The target, an ArsR family transcriptional regulator from Betaproteobacteria: MDKSAVFSKTDDGREALTSRPPGLTPRLRSLLIMTDGKRTVAELDKMLGAEGAAGPLLEQLVAQGWVLVQGAPVVGAASVATGAVTGQAPAELDTLPPLVNDVWPFLDARRRVVRFINDQLGPMGETLAIRVESCRNATDLQAALPRIRDGLRNFKNSATVQQFDQEIAPHLPTA

The starting design, a 65-residue minibinder: SREEMQRRIREILAKLMEMTKSIEDPDDAEDAFFELLQIHAADSSDEVKAEIMRMFLEKLREENQ

Predicted starting complex, target first:
Amino acid sequence: MDKSAVFSKTDDGREALTSRPPGLTPRLRSLLIMTDGKRTVAELDKMLGAEGAAGPLLEQLVAQGWVLVQGAPVVGAASVATGAVTGQAPAELDTLPPLVNDVWPFLDARRRVVRFINDQLGPMGETLAIRVESCRNATDLQAALPRIRDGLRNFKNSATVQQFDQEIAPHLPTA
Amino acid sequence: SREEMQRRIREILAKLMEMTKSIEDPDDAEDAFFELLQIHAADSSDEVKAEIMRMFLEKLREENQ
Repeated sequence: MDKSAVFSKTDDGREALTSRPPGLTPRLRSLLIMTDGKRTVAELDKMLGAEGAAGPLLEQLVAQGWVLVQGAPVVGAASVATGAVTGQAPAELDTLPPLVNDVWPFLDARRRVVRFINDQLGPMGETLAIRVESCRNATDLQAALPRIRDGLRNFKNSATVQQFDQEIAPHLPTA
Repeated sequence: SREEMQRRIREILAKLMEMTKSIEDPDDAEDAFFELLQIHAADSSDEVKAEIMRMFLEKLREENQ
């Protein structure tokens, strides 16, 4: 791979940062974030701390259609854009809202989310916990859920996200 | 020493901030910073890494407010 080559995100790549498809590992995601059309492969290697570290990751990102190399448009760099939207909540609620309002008051919900983050991620979850503590209402907390899930997946694993979705998310107040 | 630890923290913070300064979305900058922190501060304690991350978020919020 030419160390002076520059990569940029496709539209699919920008959406993948939000949707977090299964193939986007934390390392690939961080590299995808850093591909903004201005950094060379050599700079990405330096950022990753090892010469030649970026090349294999960039090839994976290209294969998924999330980035393309600038200055080599000879192939149709149009990536497949037909990603399916997923991320449906588990169906752990088997009763409709009439089951007693198991929804926590906002302050209790925020505290429990912060506690869950601290319990699962320890010190590495501090920044995520601070973000959750800055939520001022149920709307803010609900808007933070994709970020919370991403943090739990990136810093721990998908099973932790499932646990959050089973134990915490159903009780959070809606706007 | 405490002085040496503080100098190391600032050095790592400055390096990682330079690496992430071109990222426009603050959420993306945070995620990239975290991954780079794991790589470049692998020898540091979790407490030191958490401090570096806290300092970064504080600066990031100031720039985006």

The site on the target combined a basic patch (Arg20, Arg29, Arg131, Arg147) with largely nonpolar surfaces around Ile33, Met34 and Met47 and around Pro123, Met124 and Phe155. The binder's second helix made most of the starting contacts, flanked by the first and third. All structures and effects on binding described here were computed predictions, plausible but unmeasured. Each variant was made by swapping residues in the current lead, the best binder design to that point.

## Variant 1: F34Y, H40Y

With F34Y and H40Y in place, the variant was predicted to bind less well than the starting design. On the second helix, Phe34 had rested against target Phe155, and His40 had hydrogen-bonded to the backbone of target Met47. No reliable binding pose emerged, so neither tyrosine could be singled out.

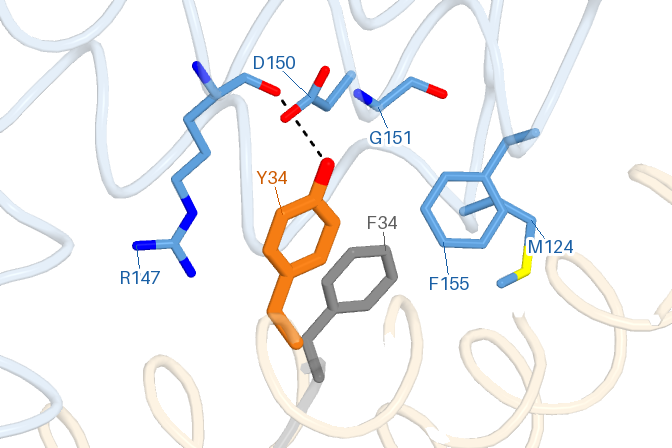
F34Y near target Met124, Arg147 and Phe155, with the old side chain gray, the new one orange and target residues blue. These views use one predicted model apiece and draw its polar contacts as dashes; the description keeps to bonds found in a majority of the models.

## Variant 2: E30H, L36A

Predicted binding with E30H and L36A worsened. Binder Glu30 had formed salt bridges with target Arg131 and Arg147, while Leu36 had lain against target Met34 and Met47. The new pose was uncertain, but lost charge or lost nonpolar surface could explain the decline.

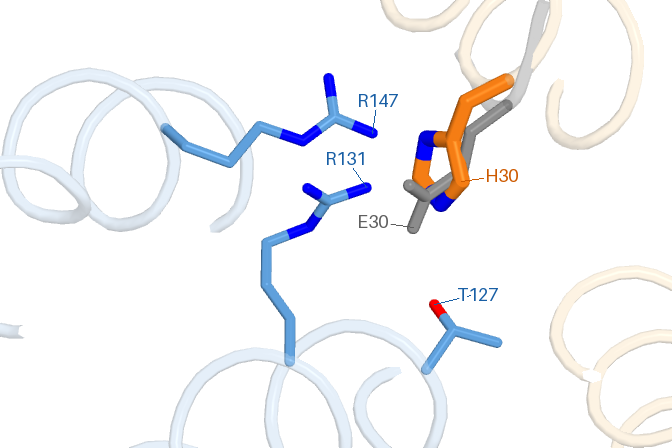
E30H, overlaid on the earlier pose, near target Thr127, Arg131 and Arg147.

## Variant 3: E30D, A32V, D46Y

The E30D, A32V and D46Y variant was set against the current lead, and its computed binding was about the same. Binder Val32 packed against target Ser30, Ile33 and Met34, and Tyr46 met target Ile130 in place of Pro123. The shorter Asp30 lost its salt bridges, and in a shifted pose binder Asp27 and Asp31 lost some arginine contacts too. Gains and losses may have cancelled, and the swaps were not kept.

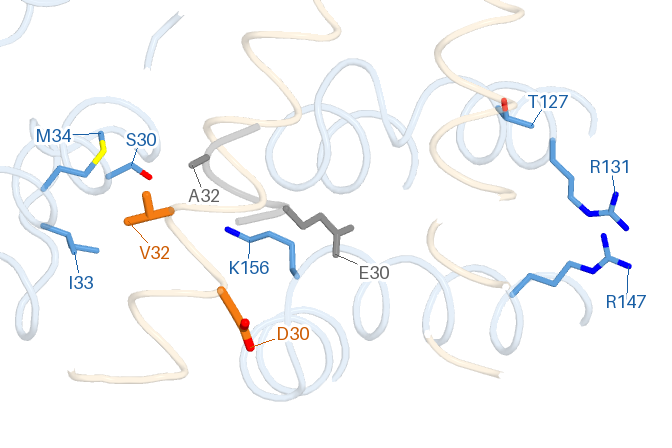
A32V and E30D with target Ser30, Ile33, Met34, Arg131 and Arg147.

## Variant 4: I23E, D27Q, H40M

I23E, D27Q and H40M together counted as a loss for predicted binding. The binder's loop residue Ile23 had touched target Ile33, Asp27 had paired with target Arg131, and His40 had bonded to the target backbone. Each swap removed the chemistry suited to that contact, which may explain why no dependable pose was found.

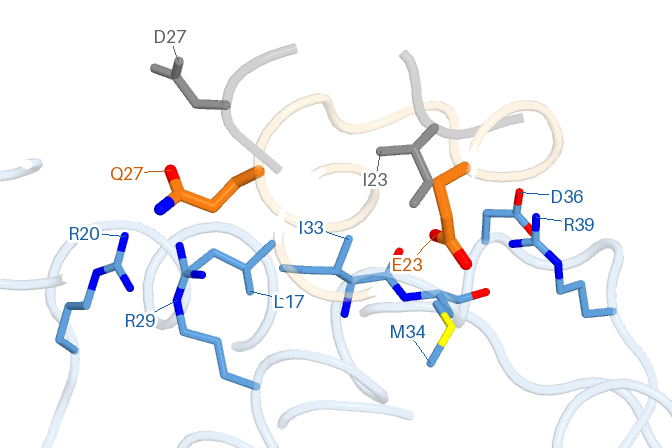
D27Q and I23E, overlaid on the earlier pose, with target Arg20, Arg29, Ile33 and Arg39.

## Variant 5: T20W, D28M, M53E

In the presence of T20W, D28M and M53E, modelled binding appeared diminished. Binder Thr20 had lacked a steady partner, but Asp28 had paired with target Arg29, and Met53, on the third helix, had touched target Thr127. Losing the salt bridge was one possible cause, though the new geometry was unresolved.

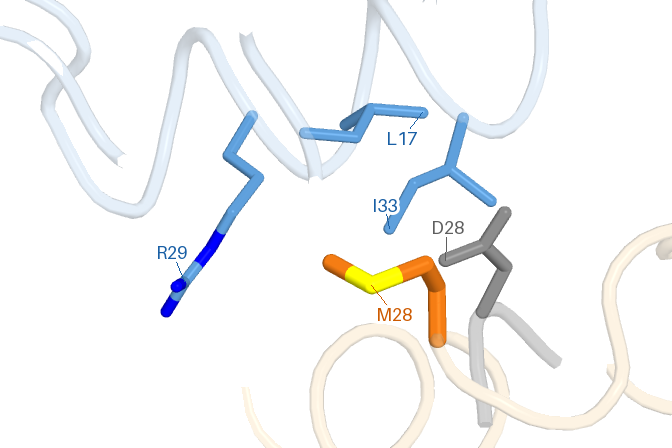
D28M with target Leu17, Arg29 and Ile33.

## Variant 6: E30D, D31E

Adopting E30D and D31E was expected to leave the current lead the better binder. Its Asp31 had formed salt bridges with target Arg20, Arg29 and Arg147. Both swaps preserved charge, yet the pose became uncertain, suggesting that side-chain reach also mattered among these arginines.

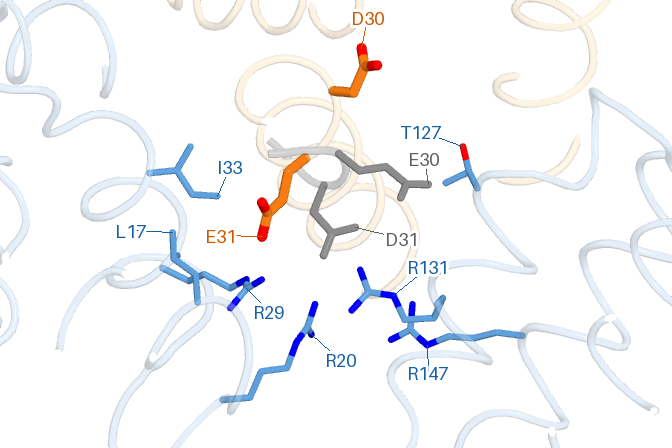
D31E and E30D with target Arg20, Arg29, Arg131 and Arg147.

## Variant 7: M19K, H40W

Computed binding with M19K and H40W declined. Met19, on the first helix, had lain against target Met47 and bonded through its backbone to target Arg39. Lysine may have been repelled there, or tryptophan may have been too large to replace His40, but no trustworthy pose settled the matter.

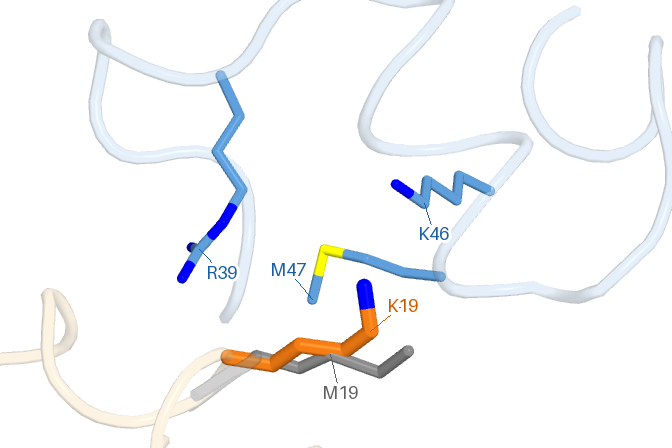
M19K, overlaid on the earlier pose, with target Arg39, Lys46 and Met47.

## Variant 8: T20D, I39L

Compared with the current lead, the T20D and I39L variant was inferior in predicted binding. Binder Ile39 had contacted target Leu48, while Thr20 had no regular contact. The variant could not be placed reliably, and the old contacts offered no clear explanation.

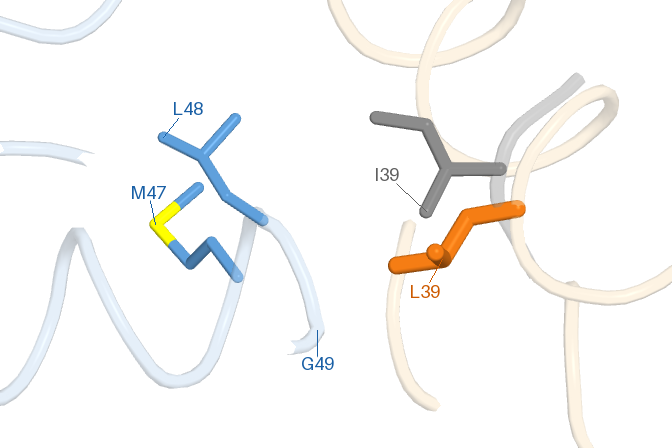
I39L, overlaid on the earlier pose, with target Met47, Leu48 and Gly49.

## Variant 9: A32V, E35V

A32V with E35V counted as a win for predicted binding. On the second helix, Ala32 had only grazed target Ser30 and Ile33, whereas Val32 packed against both and reached Met34. Binder Val35 kept the glutamate's contacts with target Pro26 and Ser30. Compact nonpolar side chains probably suited this uncharged surface, and both swaps were carried into the new lead.

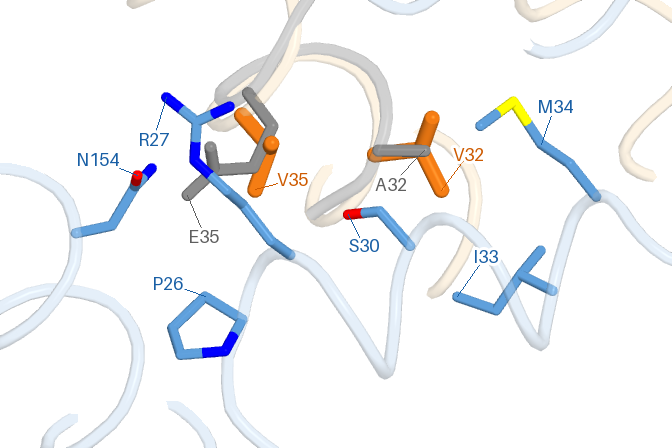
E35V and A32V with target Pro26, Ser30, Ile33 and Met34.

## Variant 10: D31P, L37F

With D31P and L37F present, modelled binding appeared greatly diminished. Proline removed the carboxylate that had engaged the target's arginines and may also have distorted the second helix. Binder Leu37 had only brushed target Met124, and without a credible pose the phenylalanine's part was unknown.

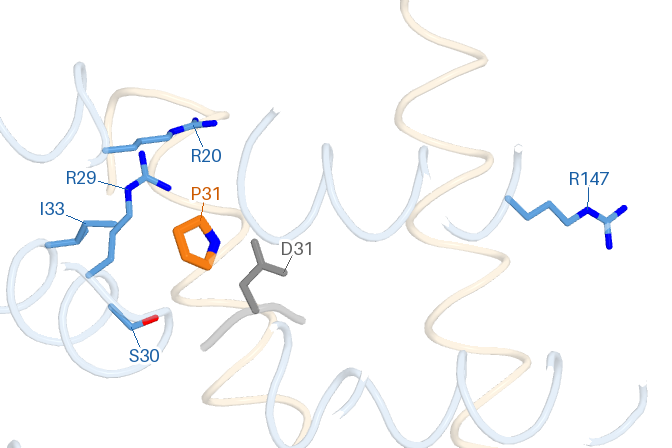
D31P with target Arg20, Arg29 and Arg147.

## Variant 11: E30I, M53Y

Given E30I and M53Y, the variant was expected to match the current lead as a binder. Ile30 traded salt bridges with target Arg131 and Arg147 for glancing contact, and Tyr53 only skimmed target Met124 and Thr127. The charge at position 30 seemed dispensable, unless tyrosine compensated. The lead was unchanged.

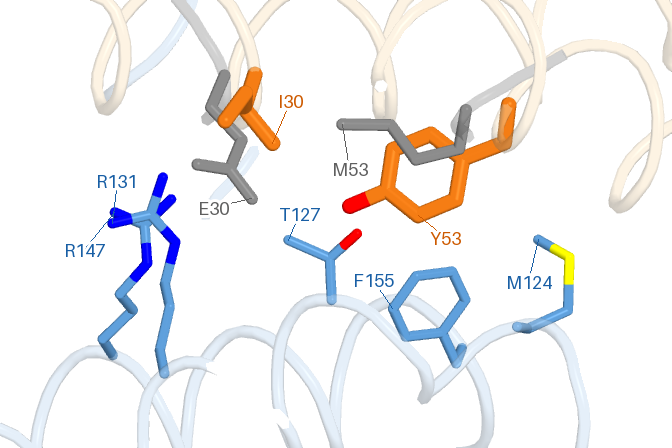
E30I and M53Y with target Met124, Thr127, Arg131 and Arg147.

## Variant 12: F34W, K49F

Predicted binding with F34W and K49F weakened. Binder Phe34 and Lys49 had leaned on target Phe155 and Met124, respectively. Bulkier rings may have crowded this surface, although their placement remained uncertain.

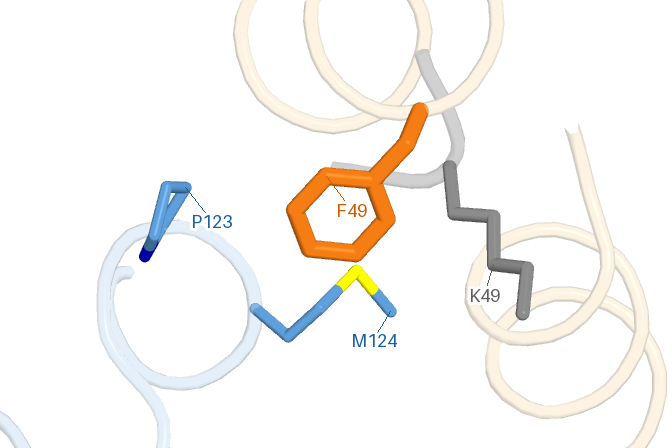
K49F, overlaid on the earlier pose, with target Pro123 and Met124.

## Variant 13: E47H, K49M

Set beside the current lead, the E47H and K49M variant was indistinguishable in computed binding. On the third helix, His47 lost the glutamate's contact with target Pro123, while Met49 kept the lysine's with target Met124. A flexible chain seemed sufficient at 49, charged or not. Neither swap was retained.

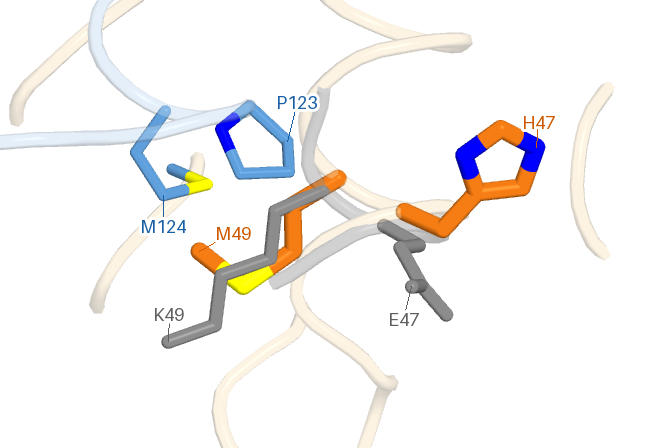
K49M and E47H with target Pro123 and Met124.

## Variant 14: L37R, R54Y

L37R with R54Y amounted to a heavy loss for predicted binding. In the lead, Arg54 had formed a salt bridge with target Glu126, and Leu37 had sat at the edge of target Met124. Removing that ion pair or putting charge beside methionine could have contributed, but no convincing pose remained.

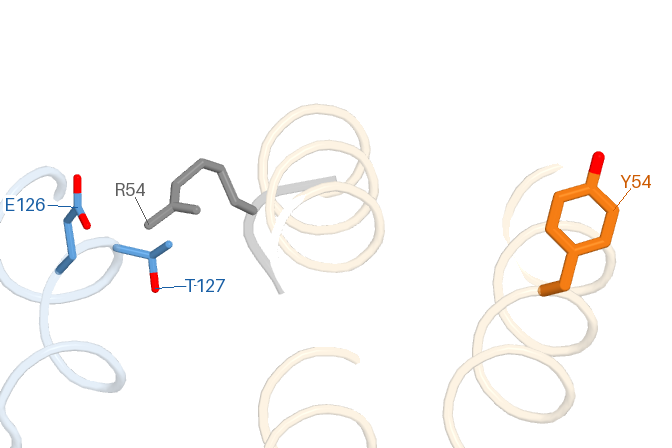
R54Y, overlaid on the earlier pose, with target Glu126 and Thr127.

## Variant 15: K15L, F34G, M53Y

In the presence of K15L, F34G and M53Y, modelled binding appeared greatly enhanced. Binder Gly34 gave up the ring contact with target Phe155 and made a backbone hydrogen bond to target Asn154. Tyr53 now packed against target Met124 and Phe155. Elsewhere, binder Asp27 gained a salt bridge with target Arg147, Asp46 left target Met124, and position 15 still had no steady partner.

M53Y had brought no net gain in variant 11, so removing Phe34 may have made room for the tyrosine, though no swap was tested alone. All three passed into the new lead.

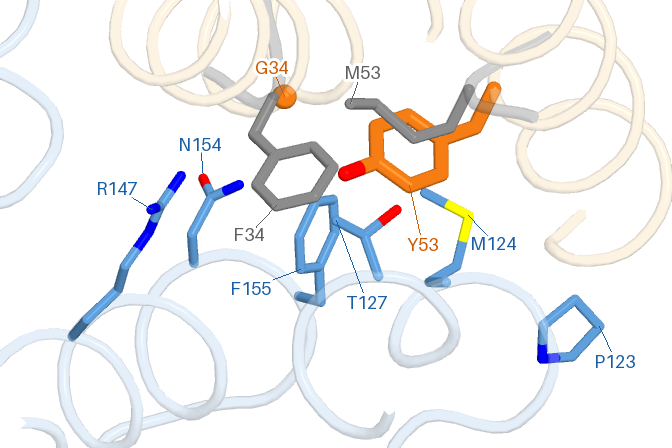
F34G and M53Y with target Met124, Asn154 and Phe155.

## Variant 16: R7A, A29K

Introducing R7A and A29K was predicted to leave the current lead by far the better binder. Neither binder position had made steady target contact, and the new pose was unreliable, so contacts did not explain the result. Repulsion between lysine and the basic patch was one possibility.

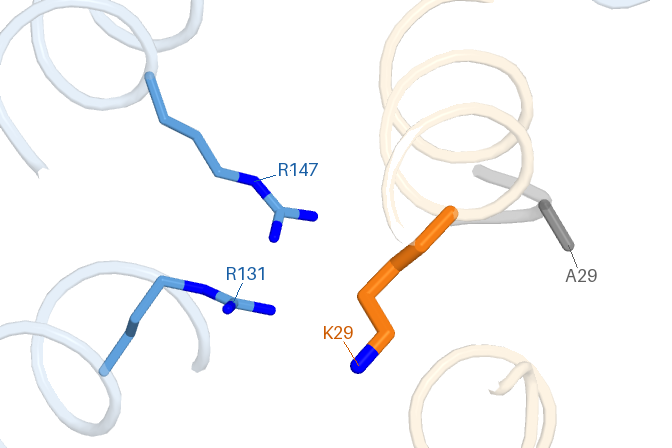
A29K, overlaid on the earlier pose, with target Arg131 and Arg147.

## Variant 17: M19V, D27N, D31K

Computed binding with M19V, D27N and D31K worsened sharply. Binder Met19 had touched target Met47, while Asp27 and Asp31 had spanned the target's basic patch. Neutralizing one acid and reversing the other's charge probably undermined that pairing, and no well-defined complex emerged.

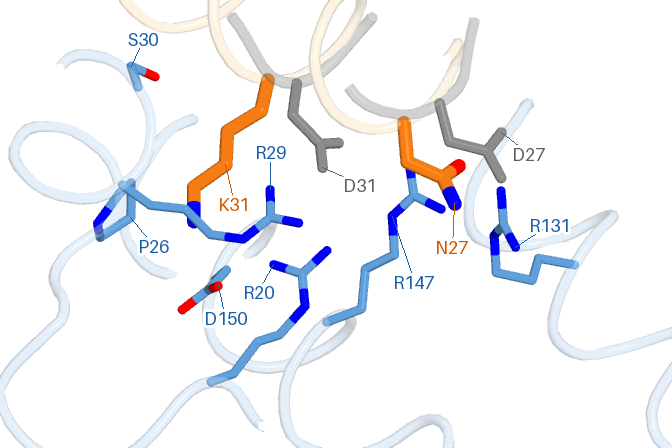
D31K and D27N, overlaid on the earlier pose, with target Arg20, Arg29, Arg131 and Arg147.

## Variant 18: D46E, E63H

The D46E and E63H variant was weighed against the current lead, and its predicted binding was superior. Neither third-helix position touched the target steadily before or after, so the contacts left the gain unexplained. Both swaps were kept.

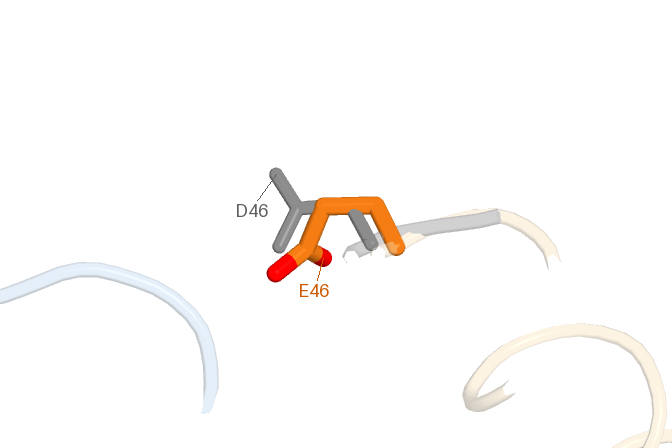
D46E, with no target residue close enough to be drawn.

## The final design

The best design carried K15L, A32V, F34G, E35V, D46E, M53Y and E63H. Its interface was modelled with confidence, and it was predicted to bind far better than the start.

Its sequence: SREEMQRRIREILALLMEMTKSIEDPDDAEDVFGVLLQIHAADSSEEVKAEIYRMFLEKLREHNQ

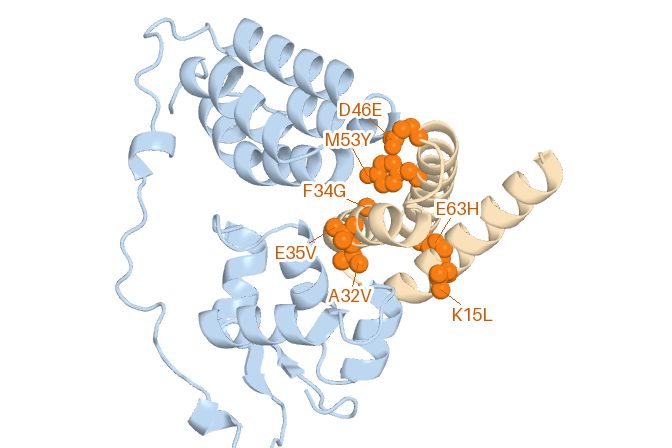
The final complex, with the target pale blue, the binder pale orange and side chains that differ from the start as orange spheres.

The predictions favored a second helix with aspartates at 27, 28 and 31 facing the target's arginines, while position 30 seemed more tolerant. Valines at 32 and 35 suited the target surface from Pro26 to Met34. Glycine at 34 together with tyrosine at 53 suited the region around target Met124, Asn154 and Phe155. Supporting contacts came from the binder's nonpolar Met19, Ile23, Leu37 and Ile39, its hydrogen-bonding Ser22, Gln38 and His40, and a flexible chain at 49.

Because swaps always came in groups, the warnings were inferences. The predictions disfavored variants that replaced binder Asp31, even with glutamate, or gave up Asp27, Asp28, His40 or Arg54. They also went against those with larger rings at 34 or positive charge at 19, 29 or 37.